# Mutating an antibody Fv against a BAR domain-containing protein

The target is a BAR domain-containing protein from a Deltaproteobacteria bacterium.

Target sequence: MSERMKMLKEVAICADKFPKKTESLGGIATEAFGNKHKAQIKSLENIANTALKVSDVLDYIKRQTGKSEQDKRWKSKQLGERLLNEIREHLKKDRDTVCKRLNITAEENHLEVYLLLIREFVRQVVIHYEYEISKL

Starting Fv, numbered sequentially along each chain: VH: EVKLVESGGGLVKPGGSLKLSCTASGITFKNYPTSWVRQIPEKRLEWVASITGEDETYYPDSVKGRFTISRDNVRNILYLQMSSLRSEDTALYYCARSALLLYWGQGTLVTVSS VL: DIVMTQAAFSNPVTLGTSASISCRSTKSLDGGGLKDFFYWYLQKPGQSPQLLIYQGSTRASGVPDRFSSSGSGTDFTLRISRVEAEDVGVYYCAQSEGFSVTFGGGTKLEIK

Predicted starting complex, target first:
């Protein structure tokens, strides 16, 4: 089994524990964006899928949260700050757990694990958002 | 097939306590924001408590320190512990779940009277 | 603190005609995306409230297109074209900020 396949499997195992947070954030995102502003959460997903560095994702969330006209959407129930906290703190710990399990020490491989976890986390938030919005 | 059912209301004297319960079927309270909203008879609706999926709690000043929202995720039950009750707390109490208060129960009546 | 004000009664309406229900806020909702956190609820006799309109003007699932909401600044209107008997009840506007929700006093729609 390739090292990349091992990473993907361990990321998937770790991601099975995300639903507590991703369900909550999906509900908050439904309230913040509703049907009219789907593009806001879909843009986050697109950035997470294409990012080459963690700061690309963090900077997008910070920029959206900081906008005065849109402050209330990304600030609704602290959505933006909750997403930043998950990435900076909890997904960083998950990265360290995965890297320890796989005996990964190279920093470029730590970054790849981190980005894979962020992509999966954001994917789940968007799925829960879409599920909740379908009820409206 | 979503159903929310409140219980635990009744007559209580000022200064007394009550614990309200809300059971759910067809949906879960686990990991979702949920709220209590009260309706003063034939009058306005008033939000009184919310709990997040991470168990953070929020209250308006009118009830802060007297009311406590909590959740039992195993039994799928939402609670509102009310203490130091006052006559102005007399109302029909609804539980409501999800963003935008989409799902509501039928309410349980709390009457605070001498 | 935002206060939402509604008249307690609408003018009684004849079935099949149009009705309008007004809601006024103490603060303009034009800035900060506050319109997205404006809602309408209907409470039919003997029932709990149900969501009609969210994000200021978006109809909830199952709500007929004869219901519409419009407004700007401090003044908002729910319009019901071709009123039906099932539309009887109390209509509440609401504004949320974080986990806090502020409801209007409700406007009772009556049929002649």
């Amino acid at each position: 089994m390739s090292e990349r396949m091992k990473m993907l499997k361990e990321v998937a195992i770790c991601a099975d524990k995300f639903p507590k947070k991703t369900e909550s954030l999906g509900g908050i995102a439904t309230e913040a964006f509703g049907n009219k502003h789907k593009a806001q959460i879909k843009s986050l997903e697109n950035i997470a899928n294409t990012a080459l560095k963690v700061s690309d994702v963090l900077d997008y969330i910070k920029r959206q949260t900081g906008k005065s006209e849109q402050d209330k959407r990304w600030k609704s129930k602290q959505l933006g700050e909750r997403l930043l906290n998950e990435i900076r703190e909890h997904l960083k710990k998950d990265r360290d757990t995965v890297c320890k399990r796989l005996n990964i020490t190279a920093e470029e491989n730590h970054l790849e694990v981190y980005l894979l976890l962020i992509r999966e986390f954001v994917r789940q938030v968007v799925i829960h958002y879409e599920y909740e919005i379908s009820k409206l | 097939e979503v159903k929310l059912v409140e219980s635990g209301g009744g007559l209580v004297k000022p200064g007394g306590s009550l614990k309200l319960s809300c059971t759910a079927s067809g949906i879960t309270f686990k990991n979702y924001p949920t709220s209590w909203v009260r309706q003063i008879p034939e009058k306005r609706l008033e939000w009184v408590a919310s709990i997040t999926g991470e168990d953070e709690t929020y209250y308006p000043d009118s009830v802060k320190g007297r009311f406590t929202i909590s959740r039992d995720n195993v039994r799928n039950i939402l609670y509102l512990q009310m203490s130091s009750l006052r006559s102005e707390d007399t109302a029909l109490y609804y539980c409501a779940r999800s963003a935008l208060l989409l799902y509501w129960g039928q309410g349980t009546l709390v009457t605070v009277s001498s | 603190d935002i206060v939402m004000t509604q008249a307690a009664f609408s003018n009684p309406v004849t079935l099949g005609t149009s009705a309008s229900i007004s809601c006024r806020s103490t603060k303009s909702l034009d800035g900060g995306g506050l319109k997205d956190f404006f809602y309408w609820y209907l409470q039919k006799p003997g029932q709990s409230p149900q969501l009609l309109i969210y994000q200021g003007s978006t109809r909830a699932s199952g709500v007929p297109d004869r219901f519409s909401s419009s407004g700007s600044g401090t003044d908002f209107t729910l319009r019901i074209s071709r009123v039906e008997a099932e539309d009887v009840g109390v209509y509440y506007c609401a504004q949320s900020e974080g986990f806090s929700v502020t409801f209007g006093g409700g406007t009772k729609l009556e049929i002649k």

Every structure and binding outcome described here is computed, not measured.

## Light-chain T58S and F99W

Light-chain Thr58, in CDR-L2, grazes target Lys36, while Phe99, in CDR-L3, rests against target Lys77. Compared with the starting design, the T58S and F99W mutant is predicted to bind better, and it becomes the baseline for further mutations.

Ser58 and Trp99 keep the same partners, though light-chain Phe37 loses contact with target Arg73. The larger ring may cover the lysine's hydrocarbon stem more fully, but neither mutation can be credited alone.

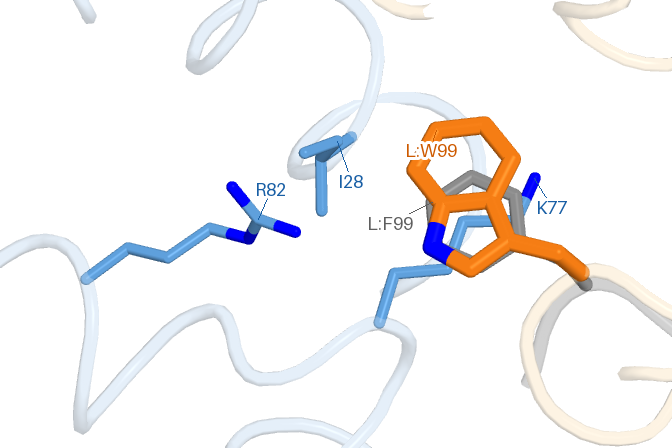
Light-chain F99W, with the old side chain gray, the new one orange, and target Ile28, Lys77 and Arg82 blue. These views use one predicted model apiece and draw its polar contacts as dashes; some don't hold up in repeat predictions, and the text doesn't count them.

## Light-chain D36N

Light-chain Asp36, in CDR-L1, forms a salt bridge with target Arg73 and a hydrogen bond with target His37. On this prediction, D36N would make binding much weaker, so Asp36 stays.

Asn36 lies against Arg73 and hydrogen-bonds to the backbone of target Ala32, but both original bonds are gone. Because asparagine is nearly the same shape as aspartate, the missing charge is the likely cause.

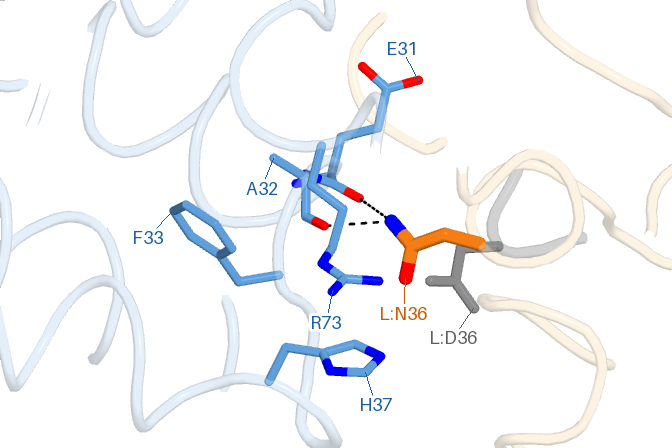
Light-chain D36N with target Ala32, His37 and Arg73.

## Light-chain G98N

Light-chain Gly98, in CDR-L3, only brushes target Lys77. The computed verdict on G98N is a roughly equivalent binder, and the baseline is unchanged.

Asn98 adds a hydrogen bond to the Lys77 backbone. Such a bond may do little more than replace one made with water.

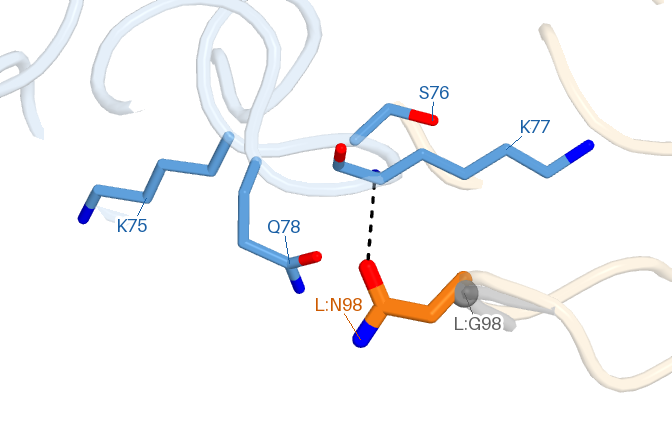
Light-chain G98N with target Ser76, Lys77 and Gln78.

## Heavy-chain L102D

Heavy-chain Leu102, in CDR-H3, sits against Lys135 and Leu136 at the end of the target sequence. Carrying L102D, the modelled complex appears far less stable than the baseline, and the mutation is dropped.

Asp102 cannot be placed reliably, so its contacts are unknown. Plausibly, it gives up hydrophobic packing and brings a charge that is costly to bury.

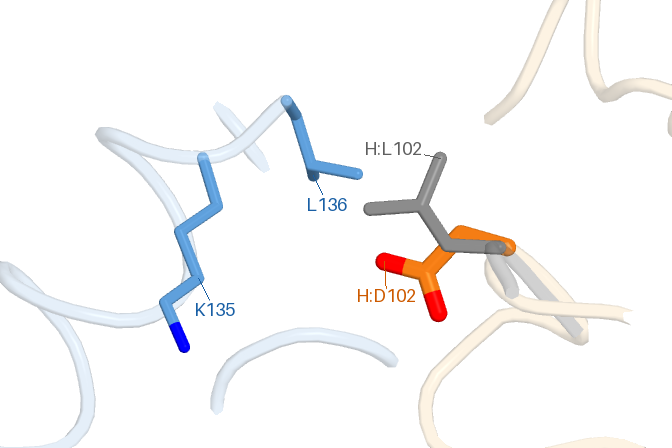
Heavy-chain L102D with target Lys135 and Leu136.

## Light-chain F37R

Light-chain Phe37, in CDR-L1, lies against target Ala32 and Ser76. F37R is expected to leave the antibody much less able to bind, so Phe37 is retained.

Arg37 hydrogen-bonds to Ser76, but the ring's packing is lost, as is the bond from light-chain Tyr54 to target Asn35. One polar contact probably cannot replace that packing, and a positive charge may sit poorly near target Lys72 and Arg73.

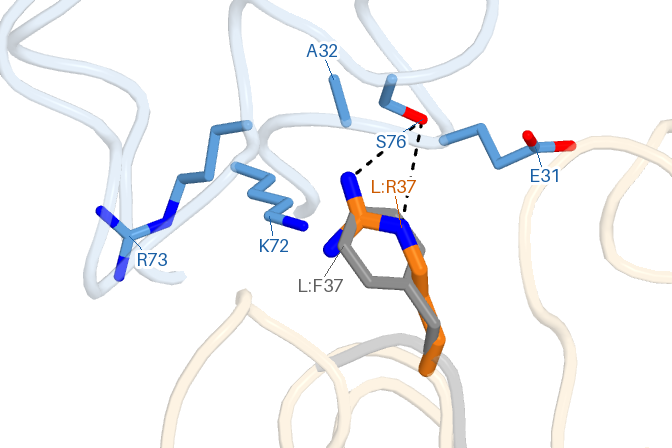
Light-chain F37R with target Ala32, Lys72, Arg73 and Ser76.

## Heavy-chain A99D

Heavy-chain Ala99, in CDR-H3, hydrogen-bonds through its backbone to target Glu31. The predicted change in binding for A99D is a decrease, and the baseline stands.

Asp99 lands close to target Glu132, suggesting repulsion between the two acids. Elsewhere, the heavy chain loses packing against target Lys20, Lys21 and Glu23, while the light chain gains some against target Arg73 and Leu136.

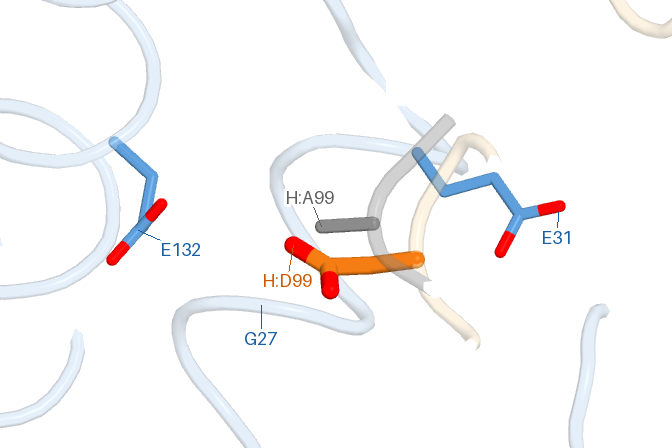
Heavy-chain A99D with target Gly27, Glu31 and Glu132.

## Heavy-chain A99N and light-chain A60V

This mutant replaces heavy-chain Ala99, with its backbone bond to target Glu31, and light-chain Ala60, which skims target Leu136 from CDR-L2. Against the baseline, A99N with A60V is predicted to bind about equally well, and the pair is not adopted.

Asn99 touches target Gly27 and hydrogen-bonds to target Lys77, while Val60 still hardly reaches Leu136. A neutral amide seems easier to accommodate at heavy-chain 99 than an acid, although the second mutation blurs the comparison.

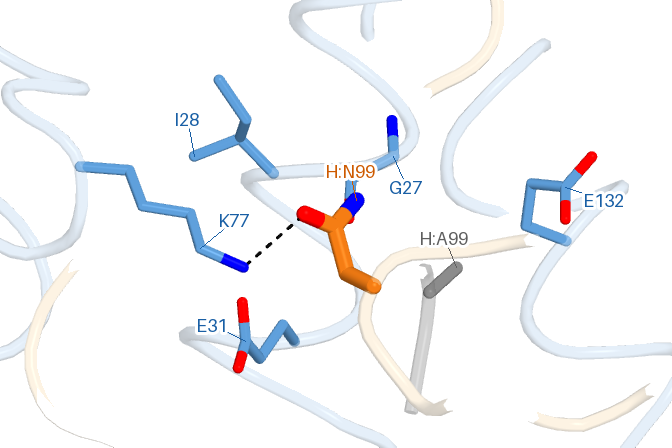
Heavy-chain A99N with target Gly27, Glu31, Lys77 and Glu132.

## Light-chain A60Y

Light-chain Ala60 makes only glancing contact with target Leu136. On this prediction, A60Y would make binding little different, so alanine stays.

Tyr60 does settle against Leu136, and light-chain Phe37 regains target Arg73, but heavy-chain Leu102 loses its packing with target Lys135. The gains and the loss may cancel.

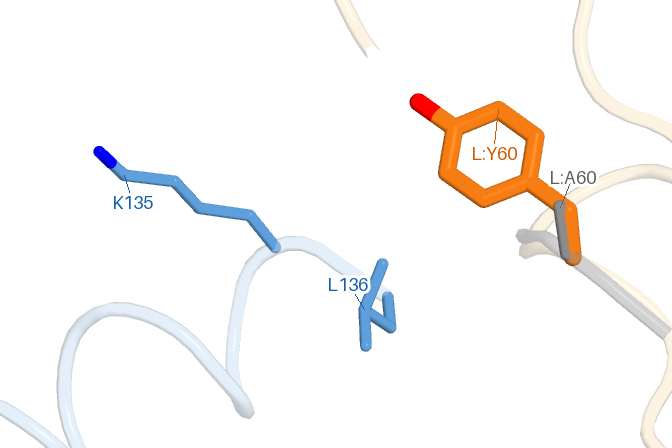
Light-chain A60Y with target Lys135 and Leu136.

## Heavy-chain T52S and A99N, light-chain G32L

Heavy-chain Thr52, in CDR-H2, has no lasting target contact, and Ala99 has its backbone bond to target Glu31. Light-chain Gly32, in CDR-L1, bonds backbone to backbone with target Gln70 and Lys72. The computed verdict on T52S, A99N and G32L together is an improved binder, and all three enter the baseline.

Ser52 remains disengaged, Asn99 hydrogen-bonds to target Glu132, and Leu32 grazes target Glu69 and Lys72. Heavy-chain Glu54 gains a salt bridge with target Lys21, and light-chain Gln55 a bond to the backbone of target Ala32. These indirect gains may matter, but no single mutation earns the credit, particularly as A99N brings no predicted benefit alongside A60V.

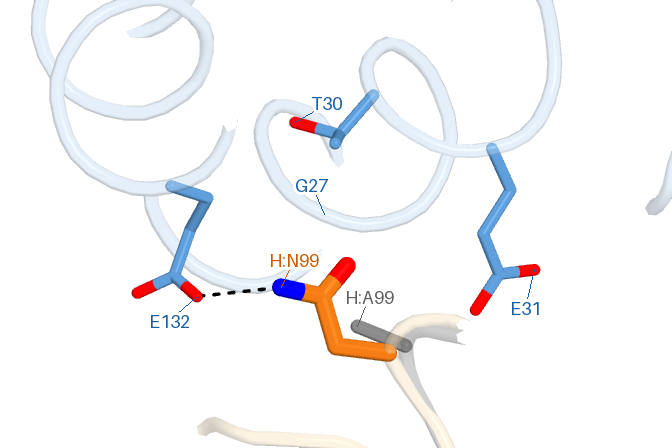
Heavy-chain A99N with target Gly27, Thr30, Glu31 and Glu132.

## Heavy-chain Y58F and light-chain G33K

Heavy-chain Tyr58, in CDR-H2, hydrogen-bonds to target Arg82, and light-chain Gly33, in CDR-L1, brushes the target from Glu69 to Lys72. Y58F with G33K is expected to leave the antibody less able to bind, and neither is kept.

Phe58 loses steady contact, Lys33 lies against target Asp71, and heavy-chain Tyr32 loses its packing with target Glu132. Either the missing hydroxyl or the loss of glycine's backbone freedom could be responsible.

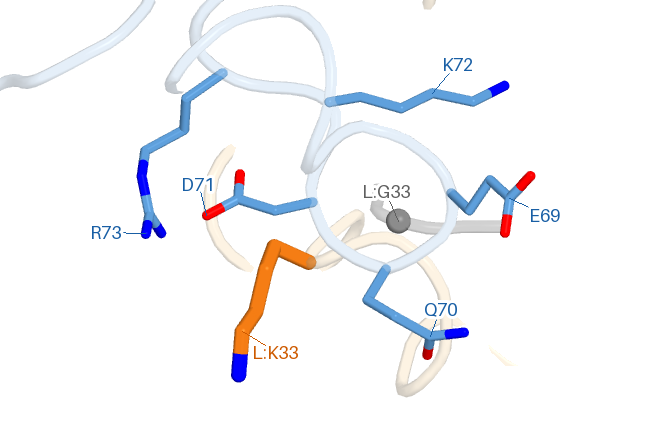
Light-chain G33K with target Glu69, Gln70, Asp71 and Lys72.

## Heavy-chain P33E

Heavy-chain Pro33, in CDR-H1, makes no consistent contact with the target. For P33E, predicted binding increases, and the mutation joins the baseline.

Glu33 forms a salt bridge with target Lys77, although it also approaches target Glu31. The attraction apparently outweighs the repulsion. Heavy-chain Asp99, by contrast, meets a like charge with no salt bridge to offset it.

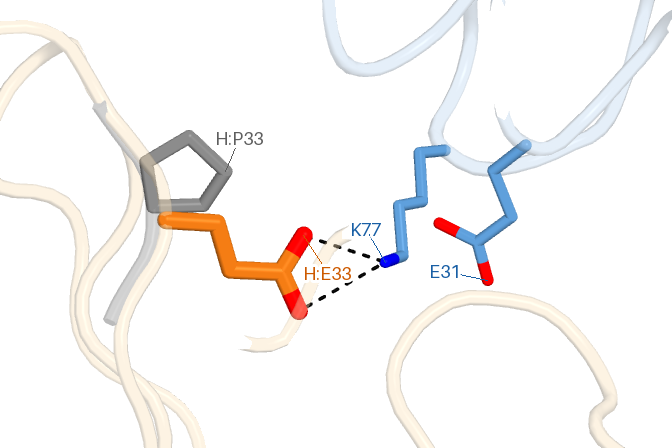
Heavy-chain P33E with target Glu31 and Lys77.

## Heavy-chain Y103D

Heavy-chain Tyr103, in CDR-H3, just reaches target Lys135. Relative to the baseline, Y103D is predicted to bind worse and is set aside.

Asp103 finds no stable partner, and heavy-chain Glu54 loses its salt bridge with target Arg82. The local contacts do not explain the result; the tyrosine may help support the loop.

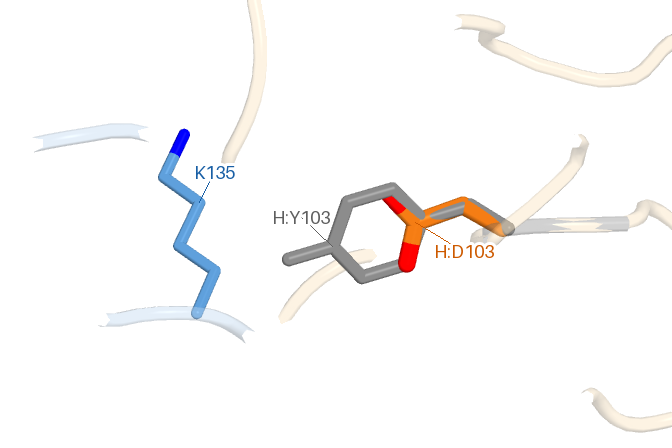
Heavy-chain Y103D with target Lys135.

## Light-chain W99E

Light-chain Trp99 lies along target Lys77. On this prediction, W99E would weaken binding greatly, so tryptophan remains.

Glu99 still touches Lys77 but forms no salt bridge, and hydrogen bonds rearrange around light-chain Leu32, Tyr54 and Gln55. This position seems to need a broad aromatic face, and the lysine's charge already has a partner in heavy-chain Glu33.

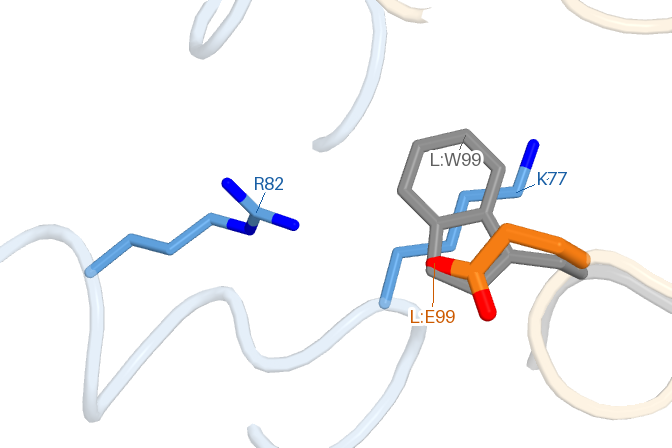
Light-chain W99E with target Lys77 and Arg82.

## Heavy-chain R97T

Heavy-chain Arg97, in CDR-H3, forms a salt bridge with target Glu132 while sitting near the positive target Lys135. Carrying R97T, the modelled complex appears about as stable as the baseline, which keeps arginine.

Thr97 has no persistent target contact. Removing an attraction and a repulsion together may leave little net change.

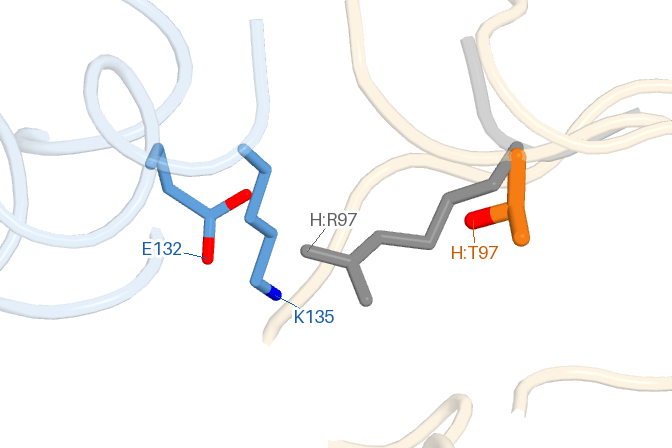
Heavy-chain R97T with target Glu132 and Lys135.

## Heavy-chain E33Y and light-chain K35A

Heavy-chain Glu33 pairs with target Lys77 near target Glu31, whereas light-chain Lys35, in CDR-L1, has no regular target partner. E33Y with K35A is expected to leave the antibody far less able to bind, and both are discarded.

Tyr33 lies against both target residues and hydrogen-bonds to Glu31, but the salt bridge is gone. Ala35 stays out of steady contact, and light-chain Asp36 loses a salt bridge with target Lys36. The lost charge pairs may explain the drop, though either mutation could contribute.

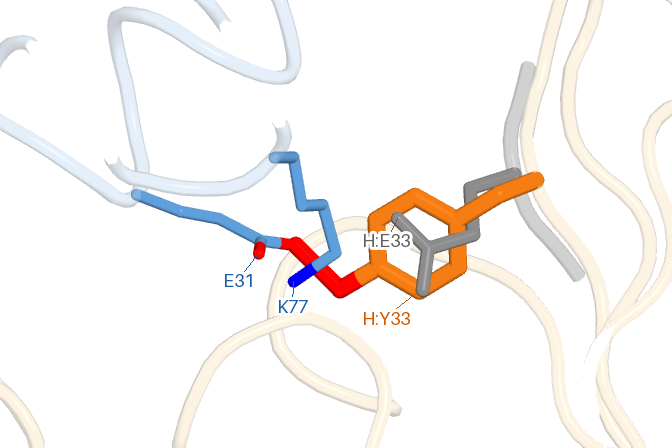
Heavy-chain E33Y with target Glu31 and Lys77.

## The resulting design

The best design carries heavy-chain P33E, T52S and A99N with light-chain G32L, T58S and F99W. It is predicted to bind far better than the starting Fv, and its interface is modelled with confidence.

Final sequence: VH: EVKLVESGGGLVKPGGSLKLSCTASGITFKNYETSWVRQIPEKRLEWVASISGEDETYYPDSVKGRFTISRDNVRNILYLQMSSLRSEDTALYYCARSNLLLYWGQGTLVTVSS VL: DIVMTQAAFSNPVTLGTSASISCRSTKSLDGLGLKDFFYWYLQKPGQSPQLLIYQGSSRASGVPDRFSSSGSGTDFTLRISRVEAEDVGVYYCAQSEGWSVTFGGGTKLEIK

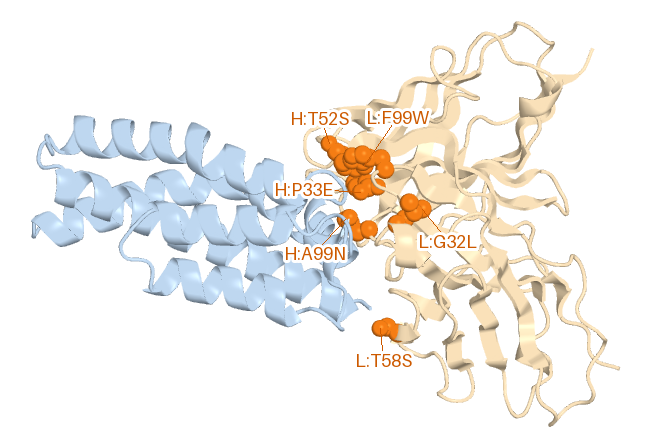
The whole final complex, with the target pale blue, the binder pale orange and side chains that differ from the start as orange spheres.

## What this target wants from a binder

The predictions favor acids placed to pair with the target's basic residues: light-chain Asp36 with Arg73 and Lys36, and heavy-chain Glu33 with Lys77. Heavy-chain Glu54, Asp55 and Glu56 form further salt bridges among target Lys20, Lys21 and Arg82, though no mutant tests them directly.

They also favor nonpolar packing: aromatic rings at light-chain 37 and 99, and leucine at heavy-chain 102 against target Lys135 and Leu136. Heavy-chain 99 seems best left neutral, and heavy-chain Tyr103 is worth keeping despite its marginal contact. Light-chain 60 and 98 and heavy-chain 97 tolerate the substitutions tried without predicted gain.

The predictions argue against neutralizing light-chain Asp36, putting an acid at heavy-chain 99 beside target Glu132, or trading the packing residues for charged ones, even where a target lysine lies close by.